Our starting design was a 114-residue nanobody that sat with its framework face and CDR3 against a helix of the target, the glycine cleavage system H protein from Aquificota. Every structure and every effect on binding you will meet here was computed, not measured.

The target sequence: MEFPEDLLYTREHTWARQEEDGRVVIGVTEFVQRELGEISYVELPPEGEKVSQMEVIGSVESLRGVTEIYSPLSGTVMEVNELLLDDPTVINDDPYGEGWIAVVELEDPSELDRLMDAWDYQALIERELEGFSLEDDEEE

The starting binder: QVQLQESGGGLVQAGGSLRLSCAASGSDFSLLEVGWYRQAPGKQREFVAISAGDRTVVAGSVKGRFTISRDNAKNTVYLQMNSLEPEDTAVYYCNVLDEEGFYWGQGTQVTVSA

Computed backbone of the complex, before any changes:
Amino acid sequence: MEFPEDLLYTREHTWARQEEDGRVVIGVTEFVQRELGEISYVELPPEGEKVSQMEVIGSVESLRGVTEIYSPLSGTVMEVNELLLDDPTVINDDPYGEGWIAVVELEDPSELDRLMDAWDYQALIERELEGFSLEDDEEE
Amino acid sequence: QVQLQESGGGLVQAGGSLRLSCAASGSDFSLLEVGWYRQAPGKQREFVAISAGDRTVVAGSVKGRFTISRDNAKNTVYLQMNSLEPEDTAVYYCNVLDEEGFYWGQGTQVTVSA
Repeated sequence: MEFPEDLLYTREHTWARQEEDGRVVIGVTEFVQRELGEISYVELPPEGEKVSQMEVIGSVESLRGVTEIYSPLSGTVMEVNELLLDDPTVINDDPYGEGWIAVVELEDPSELDRLMDAWDYQALIERELEGFSLEDDEEE
Repeated sequence: QVQLQESGGGLVQAGGSLRLSCAASGSDFSLLEVGWYRQAPGKQREFVAISAGDRTVVAGSVKGRFTISRDNAKNTVYLQMNSLEPEDTAVYYCNVLDEEGFYWGQGTQVTVSA
């Protein structure tokens, strides 16, 4: 499982990439697409919507369940990835690239300091994956 | 605001034992998830153990050899390492996960000689 070092992450499995123009691209992590399997539907936020840090802005759905998309940052939704309306499996194939969800114009740059780097997020994922494996073992 | 201090590392012969300690100040460990991780030279960091409430989780590669325990009165978490192998050589880090994120110690070196 990859943890790109140029990204920031949330506990709710969203990522953020800072762009040169002060905008932030956001999406869901590889962990989400692994847990859901083949994605069948994505609910995207409306362009122009104001969102708050850790607000639910959409969802990702598969036969295995639904995962809410939490915005990692406060700001205004400037773009959404409309390709996901036609082919949501792009998230399965390239969650950190072509599977991006939205572009947000950042309201408060200090909110970046509250996000996890790849080192922290990898530790979170390792804890989650070991919990799944060892929960089965602890039933002994 | 949480400050972590690892101790107990050192040089030990293969088959030996060490106990690592992770002491916290600035927060109460009884409410927090505490983990142990290690990084060998030139390798990615790997998970070793977690203590959260009454649950403990230990990585498969060290299961049966390593035990995590907690002393809430001393605000300290321990990693007991038995039957040490040269492959256990690494810097060992403790961390705490709270609402704000992870807090990491600076690490303690464990070296297992053949």

Numbering runs sequentially along each chain, without an antibody scheme. The binder's framework residues Y37, R45, F47 and W104 lined the target helix from W119 to E130. In CDR3, F102 lay against that helix and D98 reached the target's loop residue R11, while E33 in CDR1 paired with target R127. Each mutant was made from the best design so far, which I'll call the parent.

## Mutant 1: D98->S

Adding D98->S to CDR3 was predicted to make binding no different, so the parent stayed. The hydrogen bond to target R11 came from this residue's backbone, which serine supplied just as aspartate had.

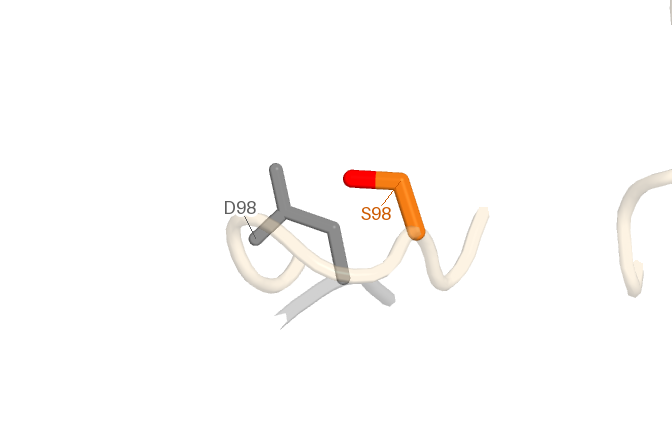
D98->S, with no target residue near enough to draw; close-ups show the old side chain gray, the new one orange and target residues blue. The close-ups each come from a single predicted structure, whose polar contacts are dashed; the discussion ignores those that don't recur across predictions.

## Mutant 2: F102->P

The F102->P mutant underperformed the parent in predicted binding. Phenylalanine had covered D120, A123, L124 and R127 on the target helix. The mutant could not be placed reliably, but proline probably gave up that coverage and constrained the CDR3 backbone too.

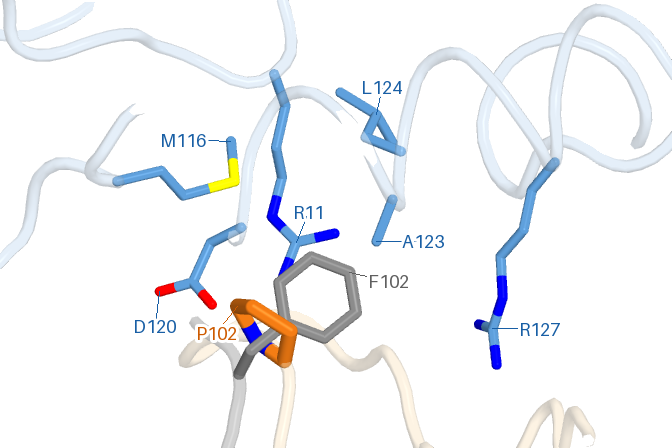
F102->P, with target R11, M116, D120, A123, L124 and R127.

## Mutant 3: E33->D

With E33->D in CDR1, modelled binding went up, and this became the parent. Both acids lay against target R127 and formed a salt bridge with it, so the contacts don't tell us why the shorter one did better.

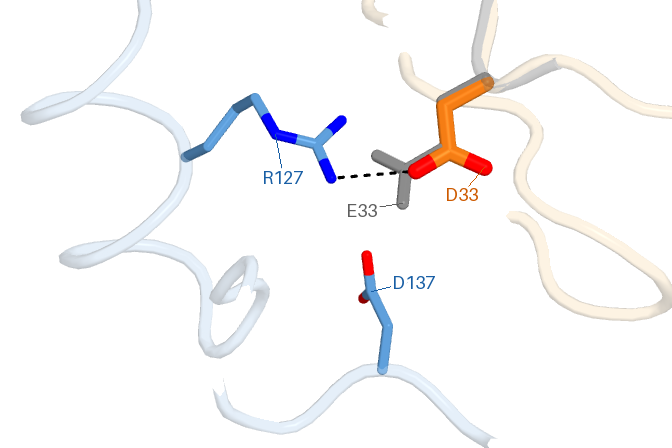
E33->D near target R127 and D137, with the old binder laid onto the new pose.

## Mutant 4: A52->E

Putting A52->E into CDR2 was expected to weaken binding. In the parent, alanine rested against target F132. No dependable pose emerged for glutamate, though a larger, charged group would plausibly be a poor neighbour for that aromatic ring.

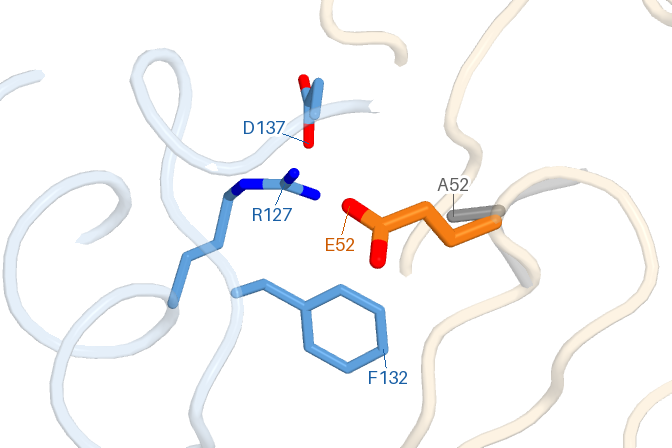
A52->E laid onto the parent's pose, with target R127, F132 and D137.

## Mutant 5: A52->I

The A52->I mutant fell short of the parent in computed binding. Isoleucine lost alanine's contact with target F132 and only grazed R127. Binder Y37 gained a hydrogen bond to the target's A123 backbone, but binder I50 and L97 came off F132 and L134, respectively. With both a charged and a greasy replacement doing worse, I'd infer that size was the trouble.

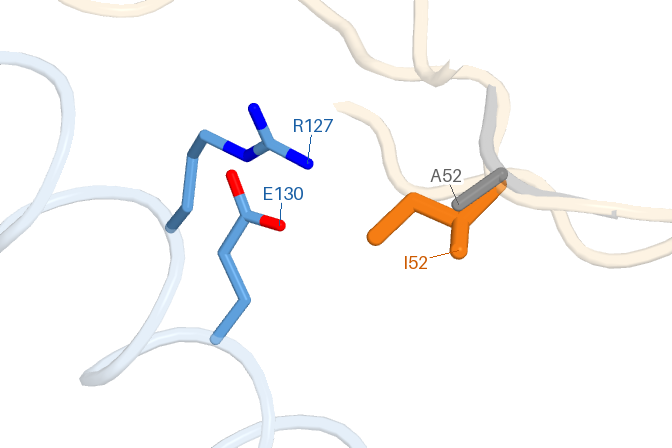
A52->I near target R127 and E130, with the old binder laid onto the new pose.

## Mutant 6: G101->P

Predicted binding dropped sharply with G101->P. This CDR3 glycine had hardly touched target R11, so there was little direct contact to lose. The mutant's pose was uncertain; perhaps proline's ring ruled out a backbone shape the loop needed.

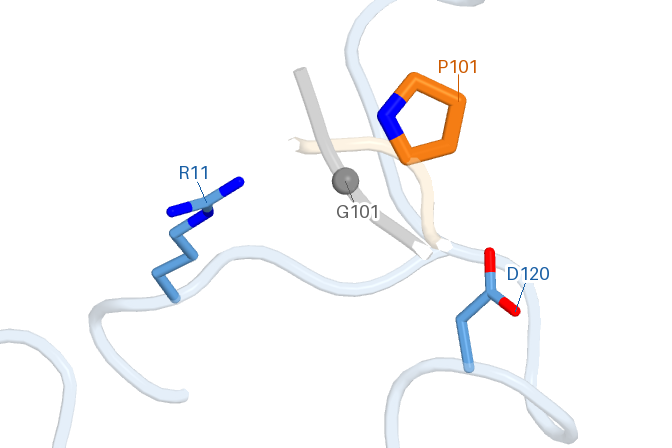
G101->P laid onto the parent's pose, with target R11 and D120.

## Mutant 7: E100->L

Adding E100->L to CDR3 was predicted to tighten binding, and the edit was carried forward. Glutamate had merely brushed target R11, whereas leucine settled against Q53, M54 and R114, whose methionine and aliphatic stretches likely suited a nonpolar partner.

The pose shifted too. Binder Y37 gained a hydrogen bond to the target's A123 backbone and L97 met R11, while binder R45 lost its links to Q122 and E126, and R55 left F132.

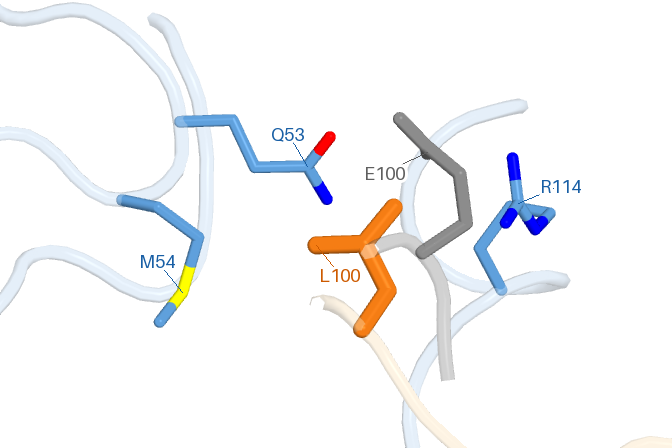
E100->L with target Q53, M54 and R114, the old binder laid onto the new pose.

## Mutant 8: G101->S

The G101->S mutant paralleled the parent in modelled binding and was not kept. Glycine had skimmed target R114 and M116; serine hydrogen-bonded to the R114 backbone. Binder R45 and F47 also picked up target E126, but D33 lost its packing against R127, which may have offset the gains.

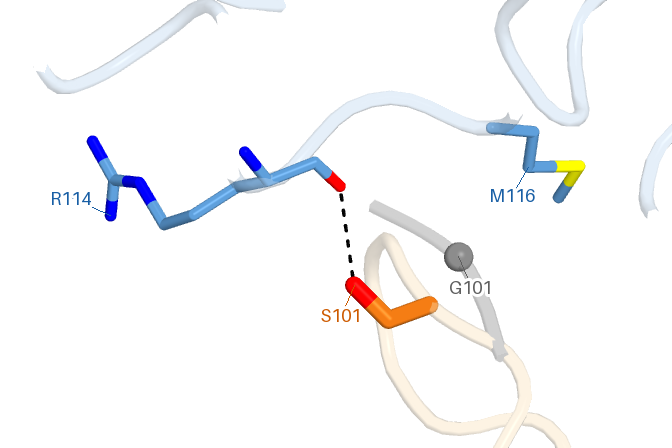
G101->S beside target R114 and M116.

## Mutant 9: L97->Y

With L97->Y in CDR3, computed binding went down. Leucine had leaned on target R11, while tyrosine hydrogen-bonded to it and reached L124, R127 and L134. That sounds attractive, but the binder moved. Although its R55 regained target F132, Y37 lost the bond to A123 and L100 came off R114. Making room for the ring apparently cost more than it returned.

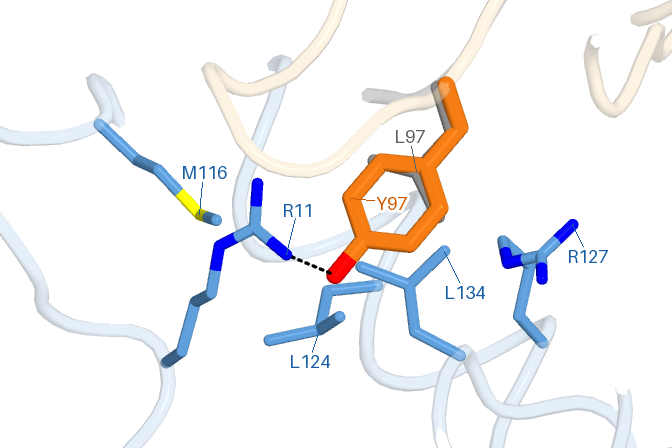
L97->Y among target R11, M116, L124, R127 and L134, the old binder laid onto the new pose.

## Mutant 10: Y103->V

Introducing Y103->V was expected to make binding weaker. This CDR3 tyrosine had only glanced off target R114, and valine made no lasting contact. Elsewhere, binder G60 gained a backbone hydrogen bond to E130, and D33 stopped packing against R127. The tyrosine may have supported the loop, but the contacts don't settle it.

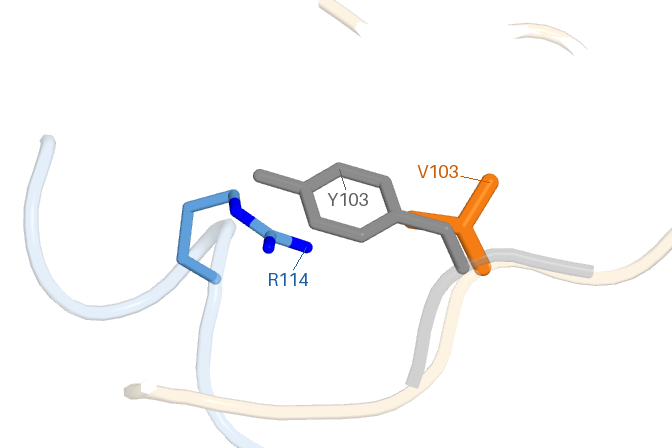
Y103->V beside target R114.

## Mutant 11: E99->S

The E99->S mutant matched the parent in predicted binding, and glutamate stayed. Faint contact with target R11 and M54 became faint contact with R11 alone, suggesting this CDR3 side chain contributed little. Binder R45 recovered its salt bridge to E126, with no evident benefit.

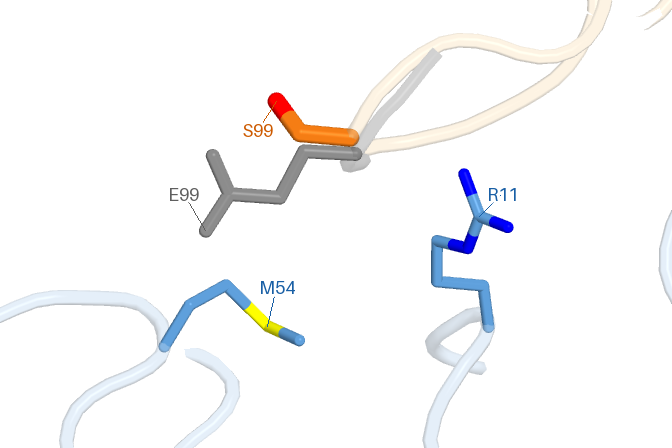
E99->S near target R11 and M54.

## Mutant 12: D33->Y

Modelled binding fell steeply with D33->Y. By now, the aspartate formed salt bridges with two target arginines, R11 and R127. Tyrosine, bulky and neutral, lost both and scarcely reached R127, which argues that this site called for a negative charge.

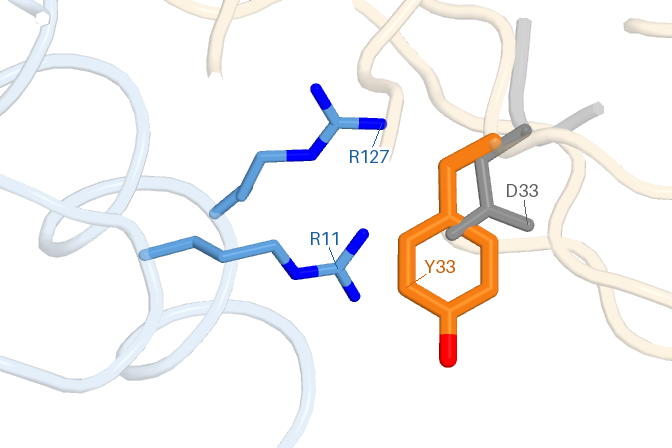
D33->Y with target R11 and R127.

## Mutant 13: F102->M

Adding F102->M was predicted to make binding tighter, giving us a new parent. Methionine touched the same target residues as the ring had: M116, D120, A123 and L124. Around it, binder R45 gained a salt bridge to E126, G60 a backbone hydrogen bond to E130, and L97 a contact with M116. Unlike proline, a long, flexible side chain may have filled this patch while letting the rest settle.

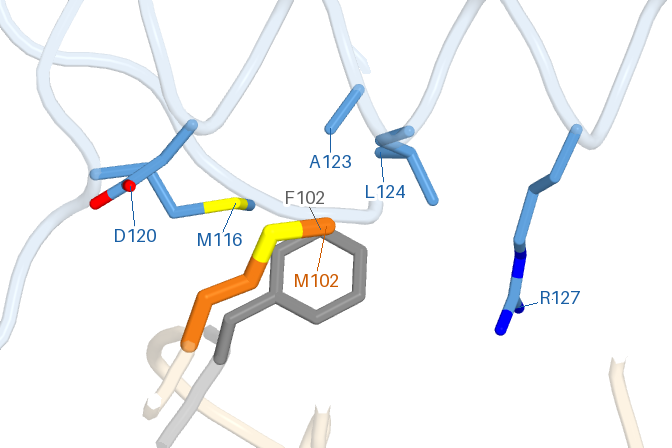
F102->M against target M116, D120, A123, L124 and R127.

## Mutant 14: D33->E

The D33->E mutant ran level with the parent in computed binding, so aspartate remained. Glutamate kept both salt bridges to target R11 and R127 but lost the packing against R127, while binder R55 picked up E135. Aspartate's earlier advantage seems to have depended on its surroundings.

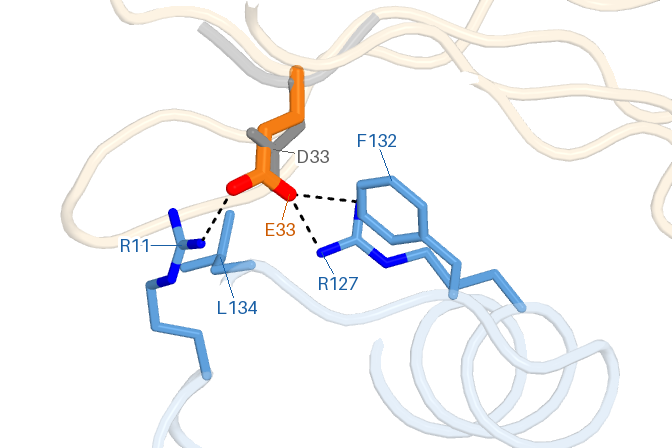
D33->E with target R11, R127, F132 and L134.

## Mutant 15: G101->S

With G101->S on this parent, predicted binding rose, and the edit was kept. Where glycine had only brushed target R114 and M116, serine hydrogen-bonded to both the backbone and the side chain of R114. In mutant 8 it had bonded only to the backbone. Those two parents differed by F102->M alone, so the neighbouring methionine probably helped position the serine.

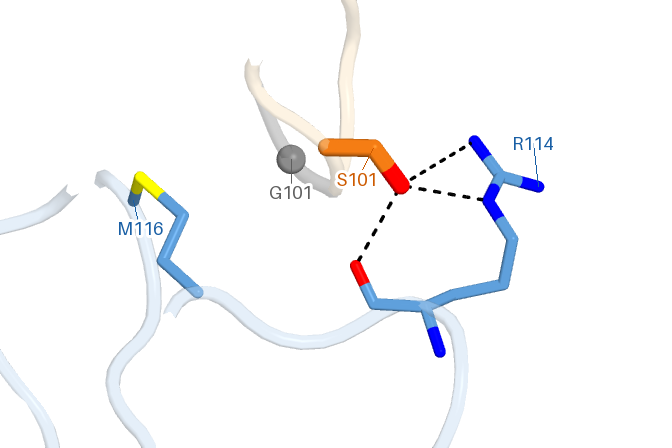
G101->S with target R114 and M116.

## What this target wants

That last mutant was the best overall. It carried E33->D/E100->L/G101->S/F102->M, with a confidently modelled interface and predicted binding far better than at the start.

The final binder: QVQLQESGGGLVQAGGSLRLSCAASGSDFSLLDVGWYRQAPGKQREFVAISAGDRTVVAGSVKGRFTISRDNAKNTVYLQMNSLEPEDTAVYYCNVLDELSMYWGQGTQVTVSA

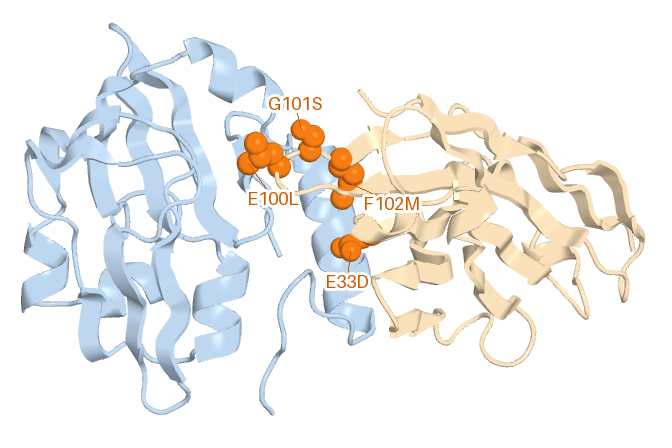
The final complex, with the target pale blue, the binder pale orange and side chains that differ from the start as orange spheres.

So what should you take away? The predictions favored a binder whose framework held the target helix: Y37, R45 and W104 around target W119 and A123, and F47 against R127 and E130. Those binder positions were never edited, so their case rests on contacts alone. Binder position 33 called for an acid facing target R11 and R127, and late in the series either acid served. In CDR3, the predictions preferred nonpolar leucine at 100 against target Q53, M54 and R114, a small hydrogen-bonding serine at 101 beside R114, and flexible, hydrophobic methionine at 102 on the helix.

They disfavored proline at binder positions 101 and 102, tyrosine at 33 or 97, valine in place of Y103, and larger replacements for A52 beside target F132. Extra contacts were not enough on their own: the predictions favored side chains that suited both their patch of the target and the binder around them.